The starting design was an antibody Fv that sat against a largely helical surface of a lysozyme inhibitor LprI N-terminal domain-containing protein from Roseobacteraceae, possibly one domain of a longer chain. Every structure and outcome here came from computational prediction, and none was measured at the bench.

Target sequence: MTAAALLFALPLTIAARADTISERQLSADYAVCLGRLTAVTEHMWLMQDPLADALALRRDWVKALYDATRLLLPGDTPLREQHMMLRIRARRDQEQLLEAGAFSKDSRRARMAEATATRQLFTCHQLVTR

Starting design: VH: EVKLEESGGGLVQPGGSLKLSCAASGFTFDEYTLSWVRQTPDKRLELVAATYEVVGLNYYPDSVKGRFTISRDRAKNTLYLQMSSLKSEDTAMYYCTRRSPFGYNGEDYWGQGTLVTVSA VL: DIVMTQSQKFMSTSVGDRVTVTCKASQNVGNRLAWYQQKPGQSPKGLIYSASNRASGVPDRFIGSGSGTDFTLTISNVQSGDLAEYFCQQSLTEPVTFGAGTKLELK

Residues were numbered sequentially along each chain, without antibody numbering conventions. Heavy CDR-H2 lay over target Leu51, Ala54 and Leu55 and reached across to Thr118, Leu121 and Phe122. CDR-H3 placed heavy Phe102 among target Leu98, Glu114, Ala117 and Leu121, with heavy Tyr104 hydrogen bonding to His43. The light chain met target Met47, Pro50, Ala102 and Arg111.

From what the model said, heavy Leu57Ile/Arg99Tyr with light Thr93Ser likely diminished binding by a large margin. Heavy Leu57 had rested on target Leu51, Ala54 and Leu55, and light Thr93 on Met47. Heavy Arg99 had no lasting target contact, though a residue at the base of CDR-H3 can shape the loop. The variant could not be placed reliably, and no single replacement could be blamed. The start remained the working design.

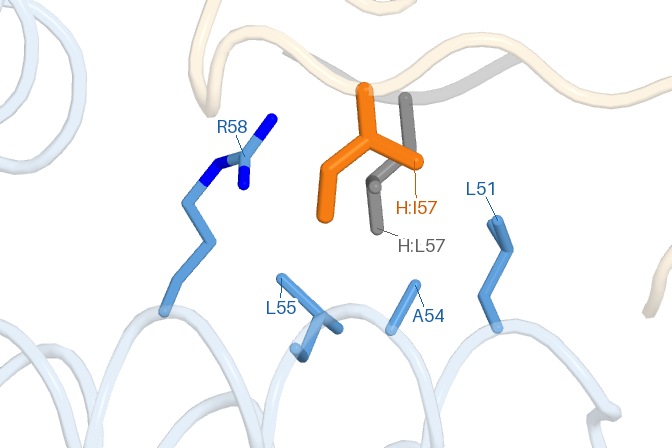
Heavy Leu57Ile beside target Leu51, Ala54, Leu55 and Arg58, with the old side chain gray, the new one orange and target residues blue. Throughout, dashed lines are the polar contacts of just the one model drawn; the text follows the consensus of the predictions, so the two can differ.

Against the working design, heavy Pro101Gln/Tyr104Val lost heavily on predicted affinity. Pro101 had lain against target Glu114 and Thr118, while Tyr104 had bonded to His43 and covered Gly101 and Ala102. The variant's position was uncertain. Glutamine may have loosened a loop that proline stiffened, and valine had neither the reach nor the hydroxyl of tyrosine, but the two effects were not separated.

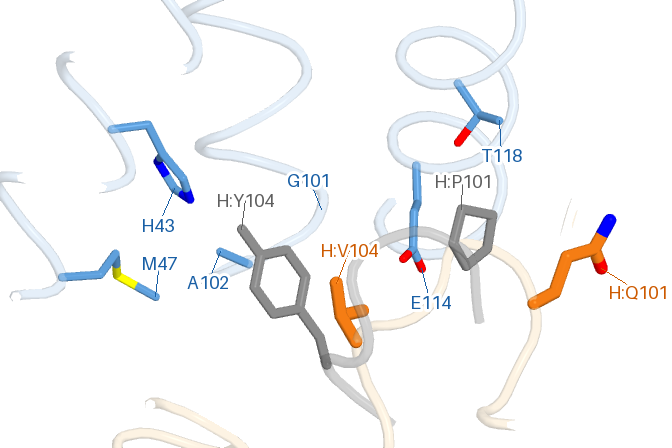
Heavy Pro101Gln/Tyr104Val laid onto the earlier pose, near target His43, Gly101, Ala102, Glu114 and Thr118.

Heavy Tyr59Gln with light Tyr49Phe produced weaker predicted binding. Heavy Tyr59 had covered target Pro50 and Leu51, whereas glutamine only grazed Leu51. In the light framework, phenylalanine lacked the hydroxyl for Tyr49's hydrogen bond to target Arg111 and made no stable contact. Heavy Asn105 gained a hydrogen bond to target Glu114 as heavy Pro101 left that residue. Either replacement could have caused the decline, and neither was kept.

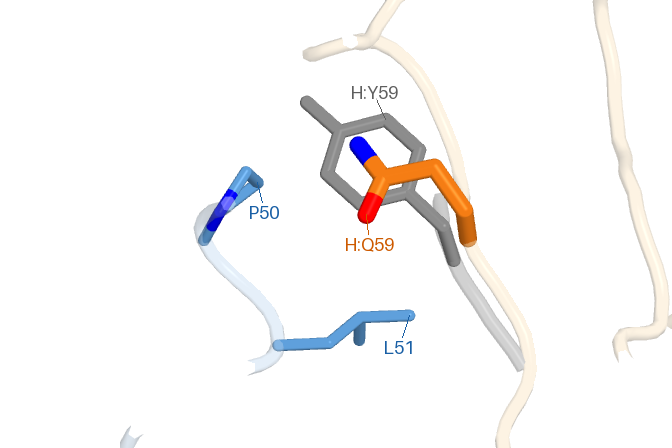
Heavy Tyr59Gln beside target Pro50 and Leu51.

The computed effect of heavy Val54Thr on binding was strongly unfavorable. This CDR-H2 valine had nestled against target Thr118 and Leu121, and with threonine no dependable pose emerged. The two side chains have nearly the same shape, so the likely cost was putting a hydroxyl where a methyl group had met a mostly nonpolar surface.

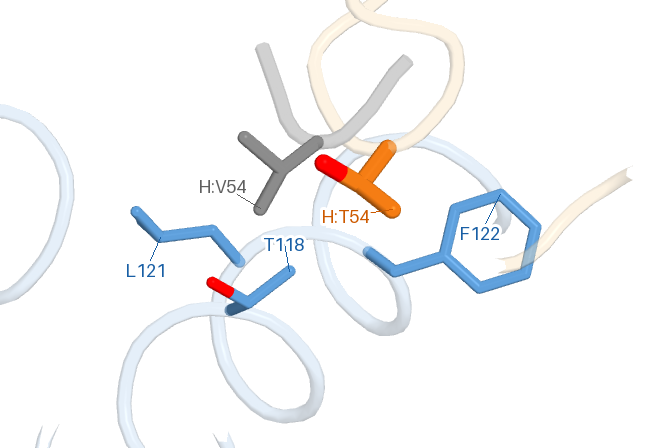
Heavy Val54Thr beside target Thr118, Leu121 and Phe122.

With heavy Tyr52Trp/Phe102His and light Glu94Asp, predicted binding worsened sharply. Heavy Tyr52 had touched target Leu51, light Glu94 had touched Pro50, and heavy Phe102 had filled the space by Leu98, Ala117 and Leu121. The model could not settle on a placement. A smaller, more polar histidine seemed a poor match for that hydrophobic site, although the bulkier tryptophan or shorter aspartate may also have contributed.

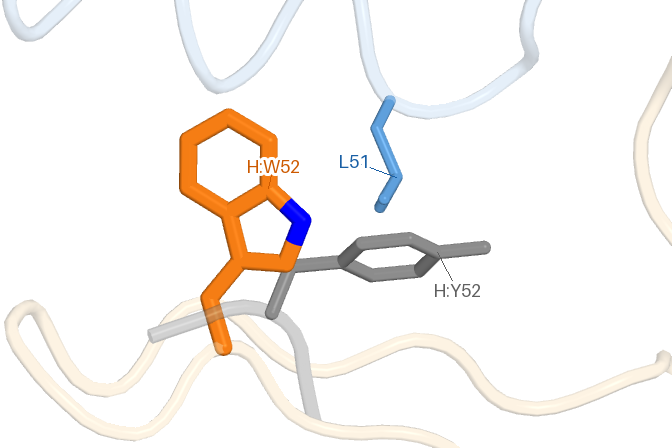
Heavy Tyr52Trp laid onto the earlier pose, beside target Leu51.

The light Arg32Asp variant was predicted to bind far less strongly than the working design. The CDR-L1 arginine had leaned on target Ala102 and hydrogen bonded to its backbone. Aspartate is much shorter, oppositely charged and unable to donate a hydrogen bond to a carbonyl. Any of these differences might explain the result, and the variant had no trustworthy pose to distinguish them.

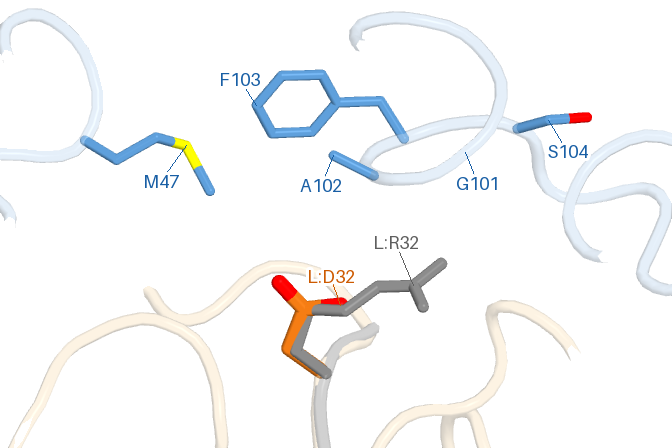
Light Arg32Asp laid onto the earlier pose, near target Met47, Gly101, Ala102 and Phe103.

According to the model, heavy Phe102Tyr likely reduced binding severely. Phenylalanine had sat among target Leu98, Glu114, Ala117 and Leu121, its backbone bonded to Glu114. Adding only a hydroxyl left the complex without a reliable arrangement, which suggested that this pocket had little room or tolerance for a polar group at the tip of the ring.

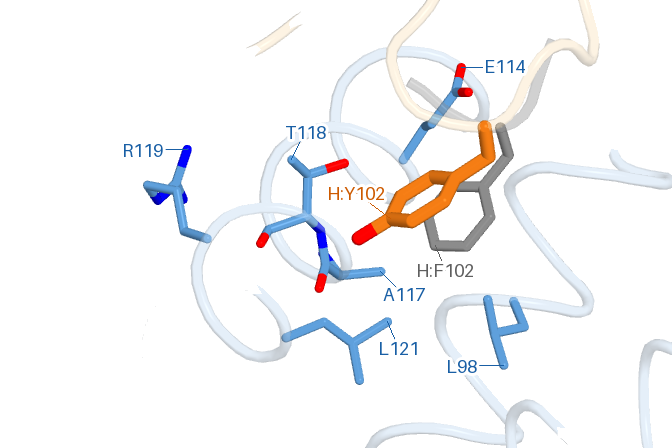
Heavy Phe102Tyr laid onto the earlier pose, among target Leu98, Glu114, Ala117, Thr118 and Leu121.

Compared with the working design, heavy Tyr59Asn fell far behind on predicted affinity. The tyrosine ring had spread over target Pro50 and Leu51, and the asparagine variant could not be positioned with confidence. Together with the earlier glutamine, this implied that a small polar amide could not stand in for a broad aromatic face on that nonpolar patch.

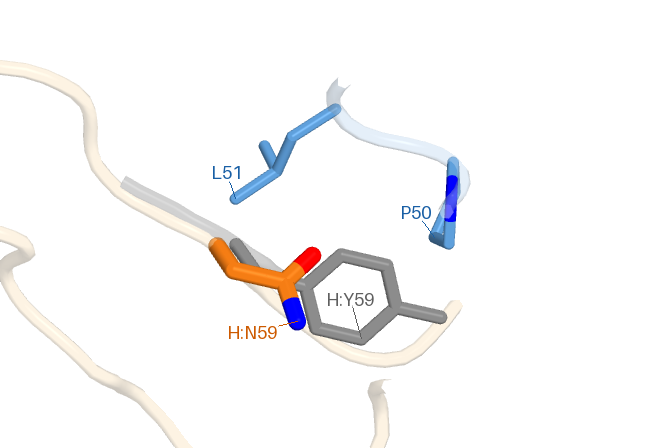
Heavy Tyr59Asn beside target Pro50 and Leu51.

Heavy Gly56Asp with light Thr93Ser produced tighter predicted binding. Heavy Gly56 had only brushed target Arg58 and His125. Aspartate lay against His125 and hydrogen bonded to Arg58 through its backbone. Its negative charge may have suited that neighborhood, though no salt bridge appeared. Light Ser93 met target Asp49, where threonine had met Met47. The gain came despite losing heavy Asp30's contact with target Phe122 and the hydrogen bonds from light Arg32 to Ala102 and light Tyr49 to Arg111. Credit could not be divided, and both replacements entered the working design.

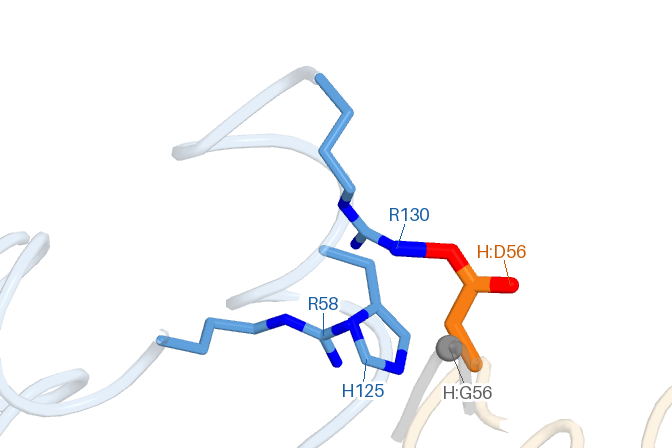
Heavy Gly56Asp near target Arg58, His125 and Arg130.

The modelled effect of heavy Leu57Ile/Tyr104Leu on binding was very unfavorable. Ile57 kept target Leu51 and Ala54 but missed Leu55. Tyr104 had been bonding to target His43 and the Leu98 backbone while touching Gly101, Ala102 and Glu114, and leucine retained only Glu114. Heavy Phe102 gained target Met44 but lost its contact and backbone bond with Glu114, and heavy Val54 left Thr118. The missing tyrosine ring and hydroxyl looked the likelier cause, though this pair alone could not establish that. The working design was unchanged.

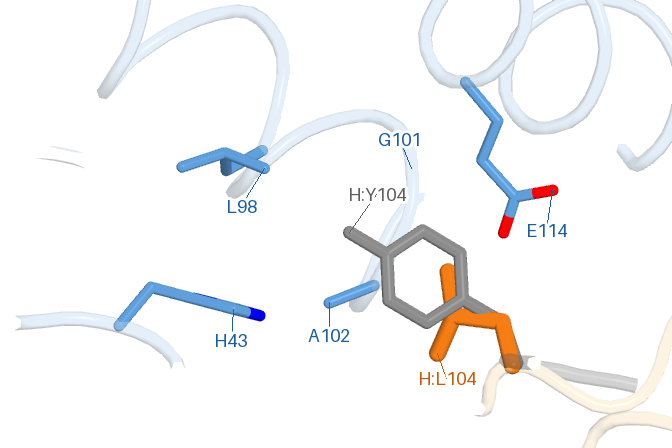
Heavy Tyr104Leu among target His43, Leu98, Gly101, Ala102 and Glu114.

With light Leu92Thr, predicted binding held about steady. Threonine rested on target Met47 as leucine had, and light Arg32 recovered its hydrogen bond to the Ala102 backbone. This CDR-L3 position apparently tolerated a smaller, more polar side chain, but the replacement brought no clear advantage and was not carried forward.

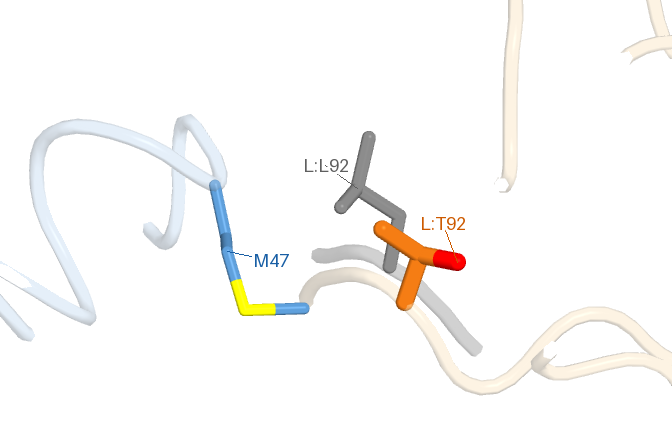
Light Leu92Thr beside target Met47.

The variant with heavy Tyr52Leu/Ser100Arg and light Glu94Val was predicted to bind more strongly than the working design. Heavy Ser100 had hydrogen bonded to target Glu114, whereas arginine formed a salt bridge with it and also reached the Gly101 backbone. Light Val94 kept the contact with target Pro50 while removing a negative charge near Asp49, which may have helped. Heavy Leu52 only skimmed target Leu51, which tyrosine had covered.

The pose also shifted. Heavy Leu47, in the framework, met target Pro50, and heavy Val55 traded Leu55 for Leu121 and His125. Heavy Pro101 left target Thr118, and heavy Phe102 lost its backbone bond to Glu114. The salt bridge was a plausible source of the gain but was not isolated. All three replacements were kept.

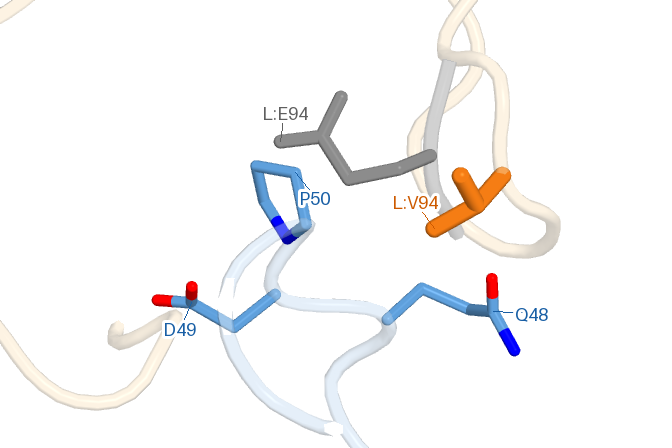
Light Glu94Val near target Gln48, Asp49 and Pro50, with the old binder laid onto the new pose.

From the model's account, heavy Leu57Ile on its own likely enhanced binding. In the shifted pose, leucine had reached only target Ala54 and Leu55, and isoleucine added Leu51. Heavy Val55 returned to target Leu55 while giving up His125. Branching closer to the backbone seemed to fit this hydrophobic patch better in the new arrangement. The two earlier designs containing Ile57 had fared badly, so either their other replacements were responsible or the benefit depended on the pose. Ile57 joined the working design.

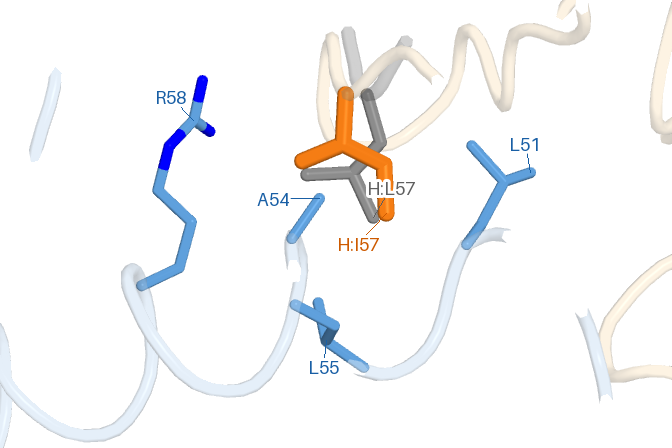
Heavy Leu57Ile beside target Leu51, Ala54, Leu55 and Arg58.

Against the working design, heavy Val54Ile/Tyr59Glu/Phe102Ser lost badly on predicted affinity. Val54 had been touching target Thr118 and Phe122, and Tyr59 still covered Pro50 and Leu51. Phe102 had been enclosed by target Val40, Met44, Leu98, Ala117, Thr118 and Leu121. No credible pose was found. Exchanging both aromatic rings for smaller polar groups probably removed much of the hydrophobic contact, in line with earlier results at those positions, while the effect of Ile54 remained unknown.

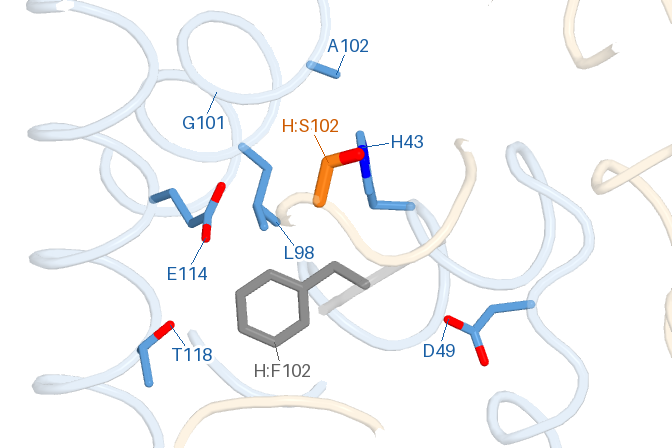
Heavy Phe102Ser laid onto the earlier pose, near target His43, Leu98, Glu114 and Thr118.

The best design overall carried heavy Tyr52Leu/Gly56Asp/Leu57Ile/Ser100Arg and light Thr93Ser/Glu94Val. It was predicted to bind far better than the start, and its interface was modelled with confidence.

Final design: VH: EVKLEESGGGLVQPGGSLKLSCAASGFTFDEYTLSWVRQTPDKRLELVAATLEVVDINYYPDSVKGRFTISRDRAKNTLYLQMSSLKSEDTAMYYCTRRRPFGYNGEDYWGQGTLVTVSA VL: DIVMTQSQKFMSTSVGDRVTVTCKASQNVGNRLAWYQQKPGQSPKGLIYSASNRASGVPDRFIGSGSGTDFTLTISNVQSGDLAEYFCQQSLSVPVTFGAGTKLELK

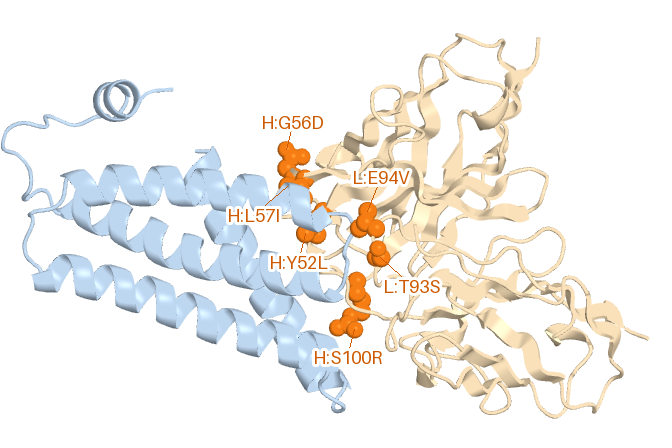
The whole final complex, with the target pale blue, the binder pale orange and side chains that differ from the start as orange spheres.

For this target, the predictions favored hydrophobic anchors with polar contacts around them. Heavy 102 called for phenylalanine in the pocket lined by target Val40, Met44, Leu98, Ala117 and Leu121. The target surface from Pro50 to Leu55 suited tyrosine at heavy 59 and, in the final pose, isoleucine at heavy 57. Heavy 54 preferred nonpolar valine by target Thr118, and heavy 104 did best as tyrosine by target His43 and Leu98.

Around these anchors, the improved combinations placed arginine at heavy 100 against target Glu114, aspartate at heavy 56 near Arg58, and valine at light 94 on Pro50. Light 32 favored arginine over aspartate, while light 92 accepted leucine or threonine. The predictions argued against shrinking the aromatic anchors or introducing polar groups into the hydrophobic contacts, where even one added hydroxyl was costly.